Minibinder variants against a bacterial FMN-dependent NADH:quinone oxidoreductase

The target is an FMN-dependent NADH:quinone oxidoreductase from bacteria.

Target sequence: MKTIGNILHITASPRADASFSQNFSKRIVERLLARDPGAVVVRRDFGVIGLPHVDETYGHTLAGSWPMAADAYERPGSLAQSERLICELEAADAVVIGTPMHNYTVPSVLKAWIDHVLRAHRSFGFSPEGKVGLLADRPVYIAVASGGGYTGEGTLQPDFLTPYLEAVFRTIGIRDLHFFPLQRTVAGAEAVAEALRGVEALLDRKLPMPTLTPLPEPMPLAAA

Starting binder sequence: GLLDFEDLIKLYQERMAGYGNEFPKNEARFMFLALIDEFEDAKRKRLGLPPSNEGTFLTREEFDEIFPKLMVKLRAYKADKAAAGEEDDDDN

This is the structural model for those sequences.
């Protein structure tokens, strides 16, 4: 059975270290690293650093109407950006996403990432039955922060984030999604503590801490 | 001179071909991508530029600085994983 080795860590909140979704996504990455200390993490901070949207050069290349746009050579274009993002997703054994819920769904900057990685003939193809994902399945852990509640009985706020992400990832071949909802984050310190206890318990169930003998102390590798 | 991401991947693949199956392909590629990010971040800092999730052009000389670092990290990764006793990502 293959362990979780390479980790792609995406954060989409503009609030950086003040973000509940970012902070819990770091907690998930820490758990993955505790289970595989040699894992490599690539971090994509879209919320603070941003991500350019696809541009006209990308659109022409995707449609096959422009095999090589004249201006694509002069600077790295949206196709090179898309390919970089797809390559790191393909090489990742696990994906961790920290995102707030903005206006019932994902923030615009996470949508920009989605537009870059859903690319016809690269991350999904076509069959007579419709789109066919081209990526192998892998676990995706998604910490979602929302000021209000959106799951459970009696909530009146709709959840368009979860089914949207399920559709997005299924399109490219990824079905193994795990959501960690941090709800009611504006309802005071006790509500936040309860939300955190809830997602921590869920994390322990989905990714138990290693229970074996502690790892040996590291060899002296200071010269390395 | 200048290499975009597709050029960098092509050079990486050419260099890794010389090692056959010595290293797991996905792990090696992922570490290469991480080193590219680190190098680009350091370059932006030296130039006083803000952080960016966009790739940039690199020179062949810059690639030649990165690739030996990859080999060091790959060998350390294999050694650390073997010492930890959890090598369950082999391709057997």
């Amino acid at each position: 059975m293959k362990t979780i080795g390479n980790i792609l860590h995406i954060t989409a909140s503009p609030r950086a270290d003040a973000s509940f979704s970012q902070n819990f996504s770091k907690r998930i990455v820490e758990r993955l690293l505790a289970r595989d200390p040699g894992a490599v993490v690539v971090r994509r901070d879209f919320g603070v650093i941003g991500l350019p949207h696809v541009d006209e050069t990308y659109g022409h290349t995707l449609a096959g109407s422009w095999p090589m746009a004249a201006d694509a050579y002069e600077r790295p274009g949206s196709l090179a950006q898309s390919e970089r993002l797809i390559c790191e997703l393909e090489a990742a054994d696990a994906v961790v996403i920290g995102t707030p819920m903005h206006n019932y769904t994902v923030p615009s900057v996470l949508k920009a990432w989605i537009d870059h990685v859903l690319r016809a003939h690269r991350s999904f193809g076509f069959s007579p039955e419709g789109k066919v994902g081209l990526l192998a399945d892998r676990p995706v852990y998604i910490a979602v922060a929302s000021g209000g509640g959106y799951t459970g009985e009696g909530t009146l706020q709709p959840d368009f984030l979860t089914p949207y992400l399920e559709a997005v990832f299924r399109t490219i071949g990824i079905r193994d999604l795990h959501f960690f909802p941090l709800q009611r984050t504006v309802a005071g310190a006790e509500a936040v503590a309860e939300a955190l206890r809830g997602v921590e318990a869920l994390l322990d169930r989905k990714l138990p801490m290693p229970t074996l003998t502690p790892l040996p102390e590291p060899m002296p590798l200071a010269a390395a | 001179g200048l290499l975009d991401f597709e050029d960098l991947i092509k050079l990486y693949q050419e260099r890794m071909a010389g090692y056959g199956n010595e290293f797991p392909k996905n792990e090696a590629r992922f570490m290469f991508l991480a080193l590219i990010d680190e190098f680009e971040d350091a370059k932006r800092k030296r130039l006083g530029l803000p952080p960016s999730n966009e790739g940039t052009f690199l020179t062949r000389e810059e690639f030649d600085e990165i690739f030996p670092k990859l080999m060091v990290k790959l060998r350390a990764y294999k050694a650390d994983k073997a010492a930890a006793g959890e090598e369950d990502d082999d391709d057997n």

All structures here are predicted, and the binding outcomes are computed from their interfaces rather than measured.

Trial 1. Substituting E to L at position 6, in the binder's first helix, is predicted to strengthen binding greatly. The glutamate has no lasting contact with the target, whereas leucine rests against target helix residues L79, A80 and E83. Binder D4 and F5 also gain contact with target A80. A nonpolar side chain probably suits this patch because it covers hydrophobic surface without bringing a negative charge near target E83. This variant becomes the reference, the best design so far.

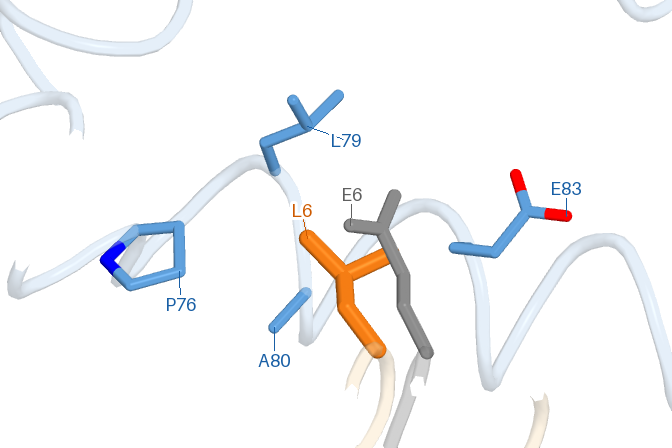
E to L at binder position 6, with the old side chain in gray, the new one in orange, and target P76, L79, A80 and E83 in blue. Each close-up shows one of several predicted models, with close polar atoms joined by dashes; a bond that most other predictions lack is treated as absent in the text.

Trial 2. Two substitutions in the binder's second helix, I to K at position 36 and E to S at position 40, together rank far lower than the reference. Both original residues engage target R84, the isoleucine by packing and the glutamate by a salt bridge. The variant cannot be placed reliably on the target. Removing the arginine's acidic partner while adding a positive charge nearby is a plausible cause, though the two effects cannot be separated.

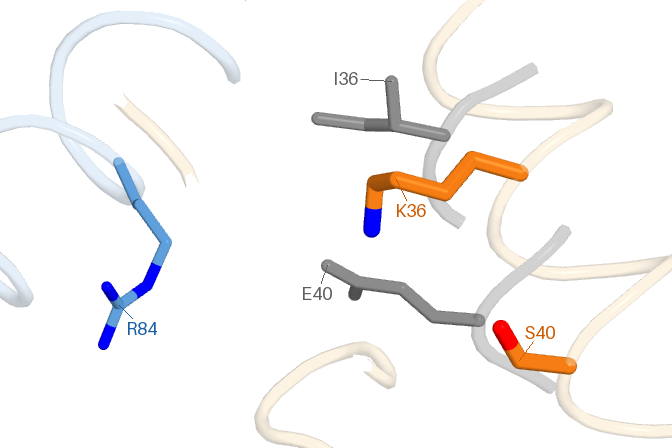
I to K at binder position 36 and E to S at position 40, with target R84.

Trial 3. In the binder's loop, T to V at position 56 is expected to hurt. Threonine only grazes target R84, and valine packs against it. However, the binder shifts, losing the salt bridge from its E40 to target R84 and the backbone hydrogen bonds from its G55 to target Q81 and R84. The extra packing apparently does not repay these polar losses.

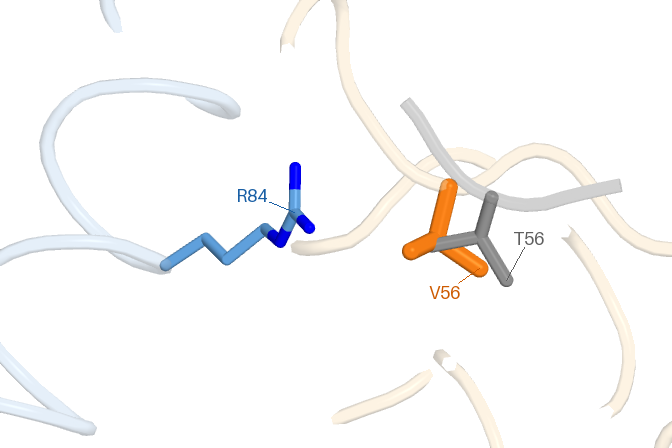
T to V at binder position 56, with target R84.

Trial 4. In the same loop, N to L at position 53 is predicted to weaken binding. Asparagine hydrogen-bonds to the backbone of target D45 and G50 while lying against target F46 and I49. Leucine keeps that packing and adds target R44, but its side chain cannot form hydrogen bonds. The exposed backbone of this target loop seems to need a polar partner.

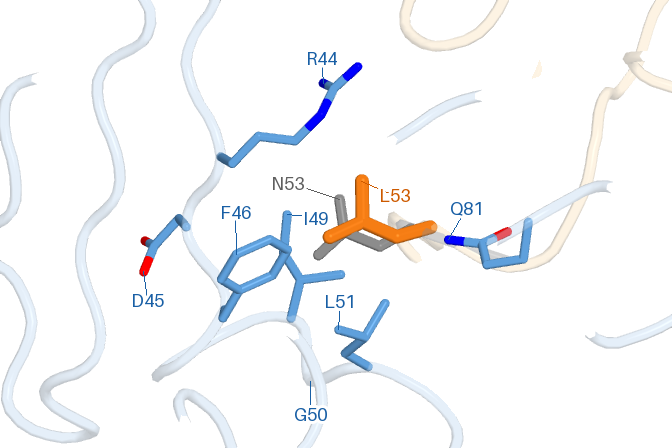
N to L at binder position 53, with target residues including R44, D45, F46, I49 and G50.

Trial 5. Changing E to V at position 54 leaves predicted binding about the same. This loop residue extends its contacts from target P52 alone to L51, P52, Q81 and L85. Meanwhile, binder N53 and G55 lose backbone hydrogen bonds to target Q81, and G55 also loses its bond to target R84. Gains and losses may cancel, and the reference is retained.

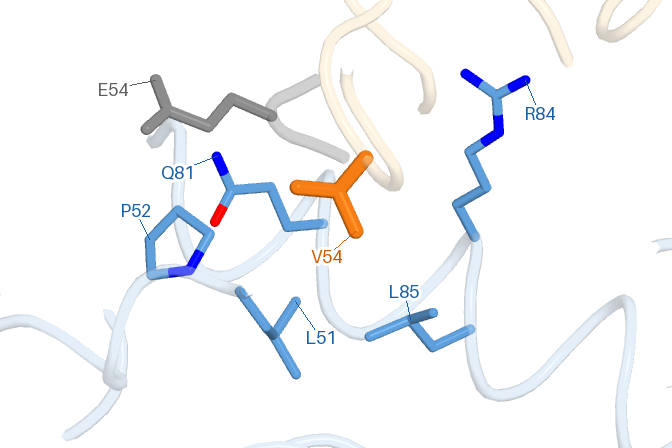
E to V at binder position 54, with target L51, P52, Q81, R84 and L85.

Trial 6. The substitution F to L at position 30, in the binder's second helix, is predicted to impair binding severely. Phenylalanine spans a largely nonpolar surface formed by target strand residues N6, I7, V40 and V42, together with A91 and A92. Leucine retains only A91. Hydrophobic character alone thus appears insufficient: the side chain probably has to reach across to the strands.

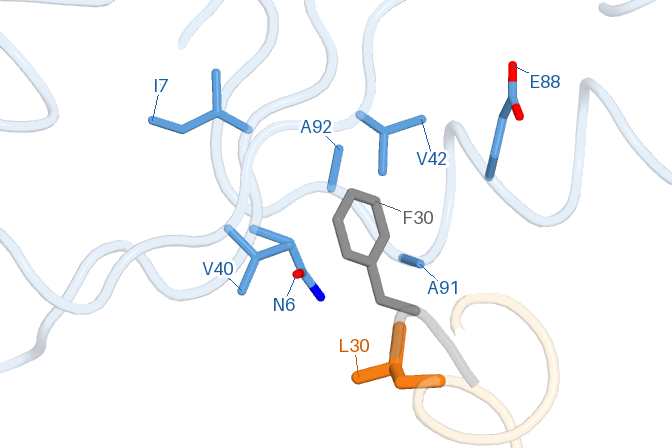
F to L at binder position 30, with target N6, I7, V40, V42, E88, A91 and A92.

Trial 7. Combining F to G at position 30 with K to L at position 81 gives a variant that ranks far lower. No dependable bound arrangement emerges. Binder K81, in the third helix, has no persistent target contact in the reference, so suspicion falls on the glycine, which removes the ring and tends to destabilize helices. The trial does not isolate it, however.

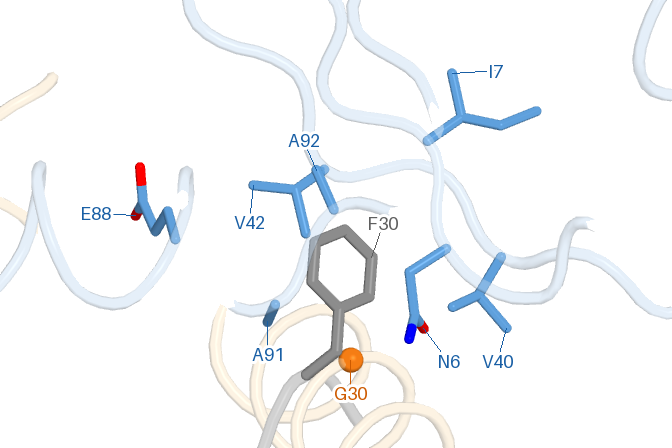
F to G at binder position 30, with target residues including N6, I7, V40, V42 and A91.

Trial 8. Together, N to R at position 26 and F to Y at position 30 are expected to hurt. Binder N26 lightly brushes target N6 and A91, while arginine finds no regular partner. Tyrosine, like leucine, keeps only target A91. Its hydroxyl may be hard to accommodate against the nonpolar strand surface, although the arginine could share responsibility.

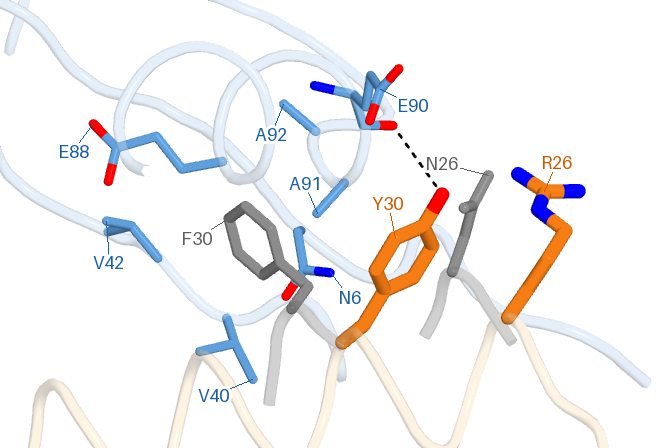
N to R at binder position 26 and F to Y at position 30, with target residues including N6, V40, V42 and A91.

Trial 9. With F to M at position 30, the design ranks lower. Methionine preserves most of the ring's contacts, reaching target N6, V40, V42, A91 and A92 but missing I7. Its long, flexible chain may explain why it costs less than branched leucine, while still filling the site less fully than phenylalanine.

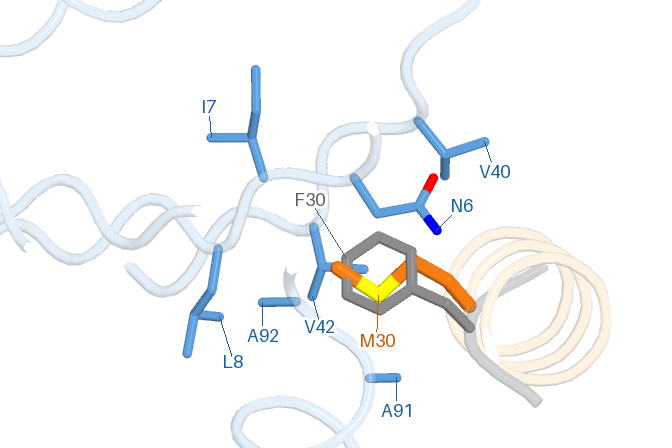
F to M at binder position 30, with target N6, I7, L8, V40, V42, A91 and A92.

Trial 10. In the binder's second helix, R to M at position 29 is predicted to improve binding. A salt bridge with target E90 gives way to packing against target A91. Binder L33 also gains packing and a backbone hydrogen bond with target R84, although binder E40 loses its salt bridge there. Nonpolar contact beside the binder's F30 may be worth more than ion pairs that compete with water. This variant, carrying L6 and M29, becomes the reference.

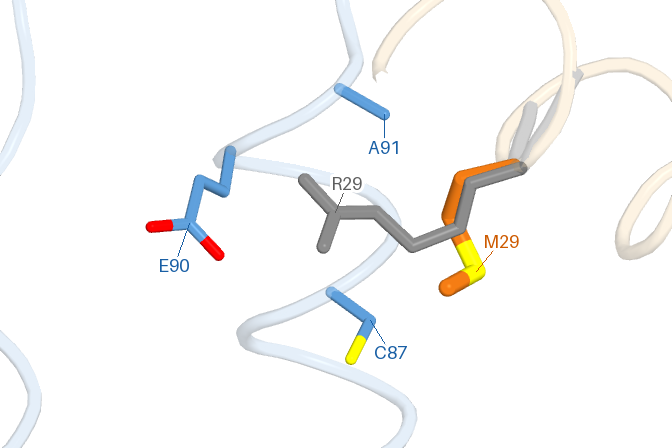
R to M at binder position 29, with target C87, E90 and A91.

Trial 11. The loop substitutions G to T at position 55 and T to I at position 56 rank about level with the reference. The new binder T55 packs against target Q81 and R84 and forms a backbone hydrogen bond to Q81, while position 56 gives up its hydrogen bond to R84. The binder shifts, gaining salt bridges from its E40 and E54 to target R84 and R75, respectively, but its L33 leaves R84. This looks like an even exchange, and neither substitution is kept.

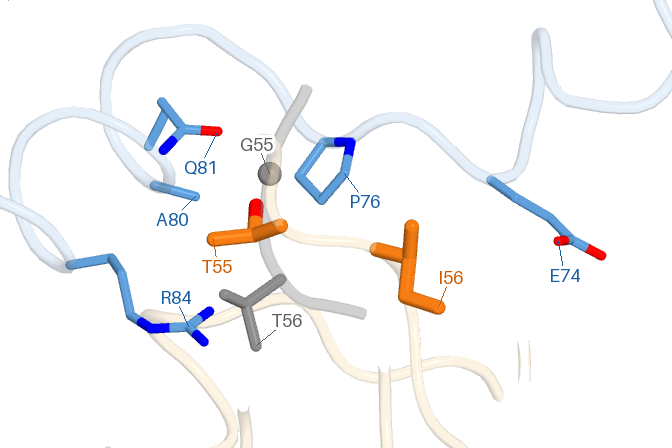
G to T at binder position 55 and T to I at position 56, with the old binder laid onto the new pose beside target E74, P76, A80, Q81 and R84.

Trial 12. Pairing F to Y at position 5 with N to D at position 53 is predicted to weaken binding greatly. In the reference, binder F5 lies along target helix residues A80, E83, R84 and C87, and binder N53 bonds to the target's loop backbone. The variant yields no trustworthy complex. Aspartate lacks asparagine's hydrogen-bond donor, and tyrosine adds a hydroxyl to a packed ring, so either or both could be responsible.

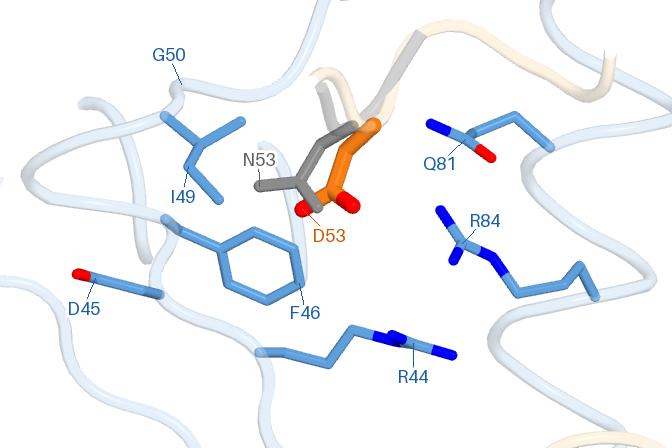
N to D at binder position 53, with target residues including D45, F46, I49 and G50.

Trial 13. On its own, N to E at position 53 is expected to hurt. Glutamate still touches target F46 and I49, but loses the hydrogen bonds to the backbone of target D45 and G50. Since leucine loses the same bonds, the site probably favors an amide able to donate hydrogen bonds, which neither replacement supplies.

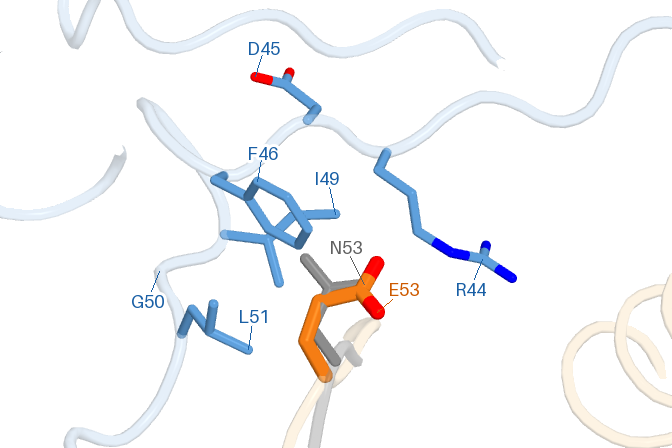
N to E at binder position 53, with target R44, D45, F46, I49, G50 and L51.

Trial 14. Repeating F to M at position 30, now alongside binder M29, makes little difference to predicted binding. Methionine again misses target I7 and holds the rest of the patch. The contacts do not explain why it ranks lower in trial 9 but level here, although the comparison suggests that its cost depends on the neighboring residue. The reference keeps F30.

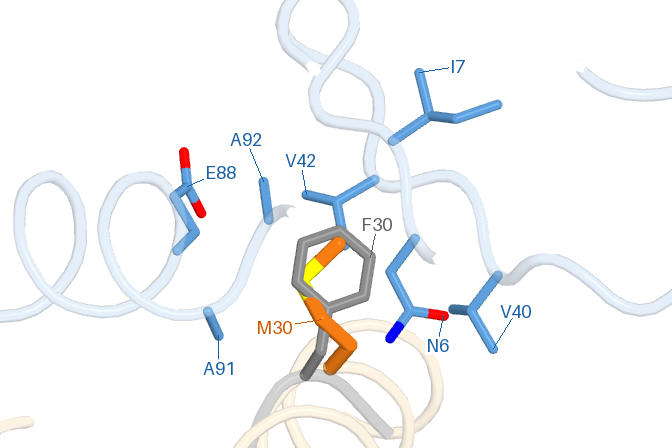
F to M at binder position 30, with target N6, I7, V40, V42, E88, A91 and A92.

Trial 15. In the binder's second helix, E to K at position 27 and D to H at position 37 are together predicted to strengthen binding. Binder E27 sits near the like-charged target D93, whereas lysine hydrogen-bonds to target N6 and the backbone of G5. At position 37, salt bridges with target R44 and R84 are exchanged for packing against R44 and a hydrogen bond to the backbone of R43. The binder shifts, its F30 and M31 gaining target V41 and V40, respectively, and its E40 pairing again with target R84. Relief of repulsion and closer contact with the strands may both contribute, but neither substitution can be credited alone. Both enter the reference.

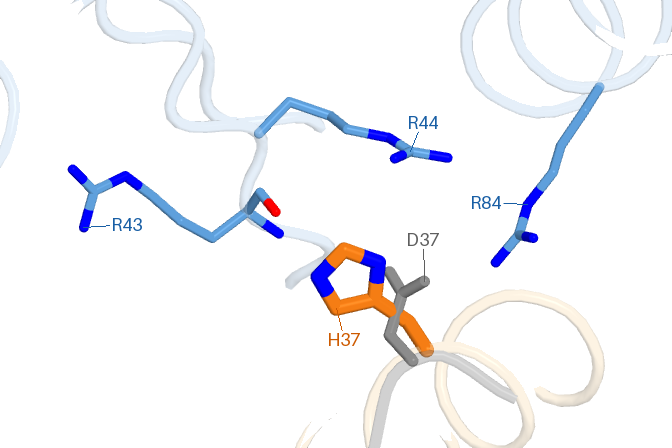
D to H at binder position 37, with the old binder laid onto the new pose beside target R43, R44 and R84.

Trial 16. The substitution H to Y at position 37 is expected neither to help nor to hurt appreciably. Tyrosine contacts target V42, R44, R84 and E88 and hydrogen-bonds to R44 and E88. The bond to the backbone of target R43 disappears, as does the salt bridge between binder E40 and target R84. These losses may offset the broader contact, and the reference keeps H37.

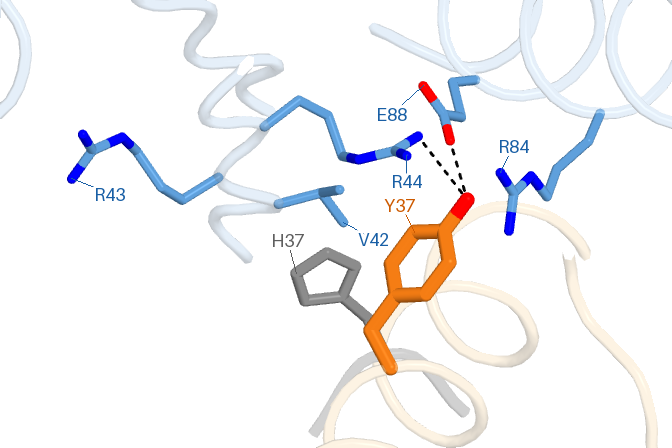
H to Y at binder position 37, with target V42, R43, R44, R84 and E88.

The best design overall is that of trial 15, which ranks far higher than the start. It carries E to L at position 6, E to K at position 27, R to M at position 29 and D to H at position 37, and its interface is predicted with confidence.

Final binder sequence: GLLDFLDLIKLYQERMAGYGNEFPKNKAMFMFLALIHEFEDAKRKRLGLPPSNEGTFLTREEFDEIFPKLMVKLRAYKADKAAAGEEDDDDN

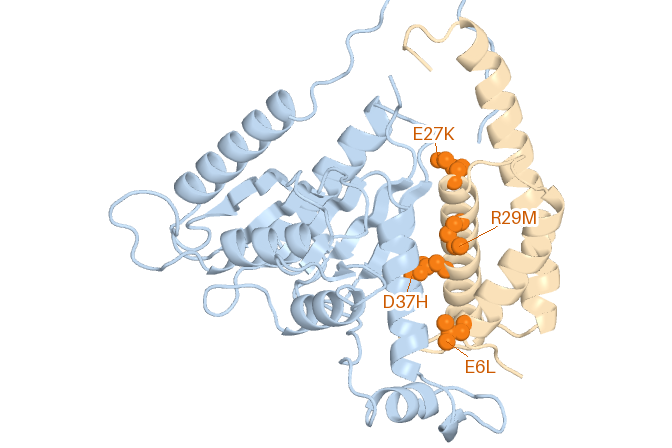
The whole final complex, with the target in pale blue, the binder in pale orange, and side chains that differ from the start as orange spheres.

The predictions favor a binder that covers two patches with nonpolar side chains. Binder F5 and L6 lie on the target helix between L79 and C87. Binder F30 bridges the target's strands and A91, with binder M29 beside it. Position 30 appears to need both reach and hydrophobicity: methionine matches phenylalanine in only one background, and leucine ranks far lower.

Around these patches, the predictions favor specific polar partners: asparagine at binder position 53 for the target's loop backbone, and lysine at 27 combined with histidine or tyrosine at 37 for its strands. They favor keeping binder I36 and E40 over lysine and serine near target R84. They disfavor glutamate at binder position 6, leucine or glutamate at 53, and smaller aliphatic side chains that fall short of the strands at 30. Extra nonpolar packing in the binder's loop brings no predicted benefit where it displaces hydrogen bonds.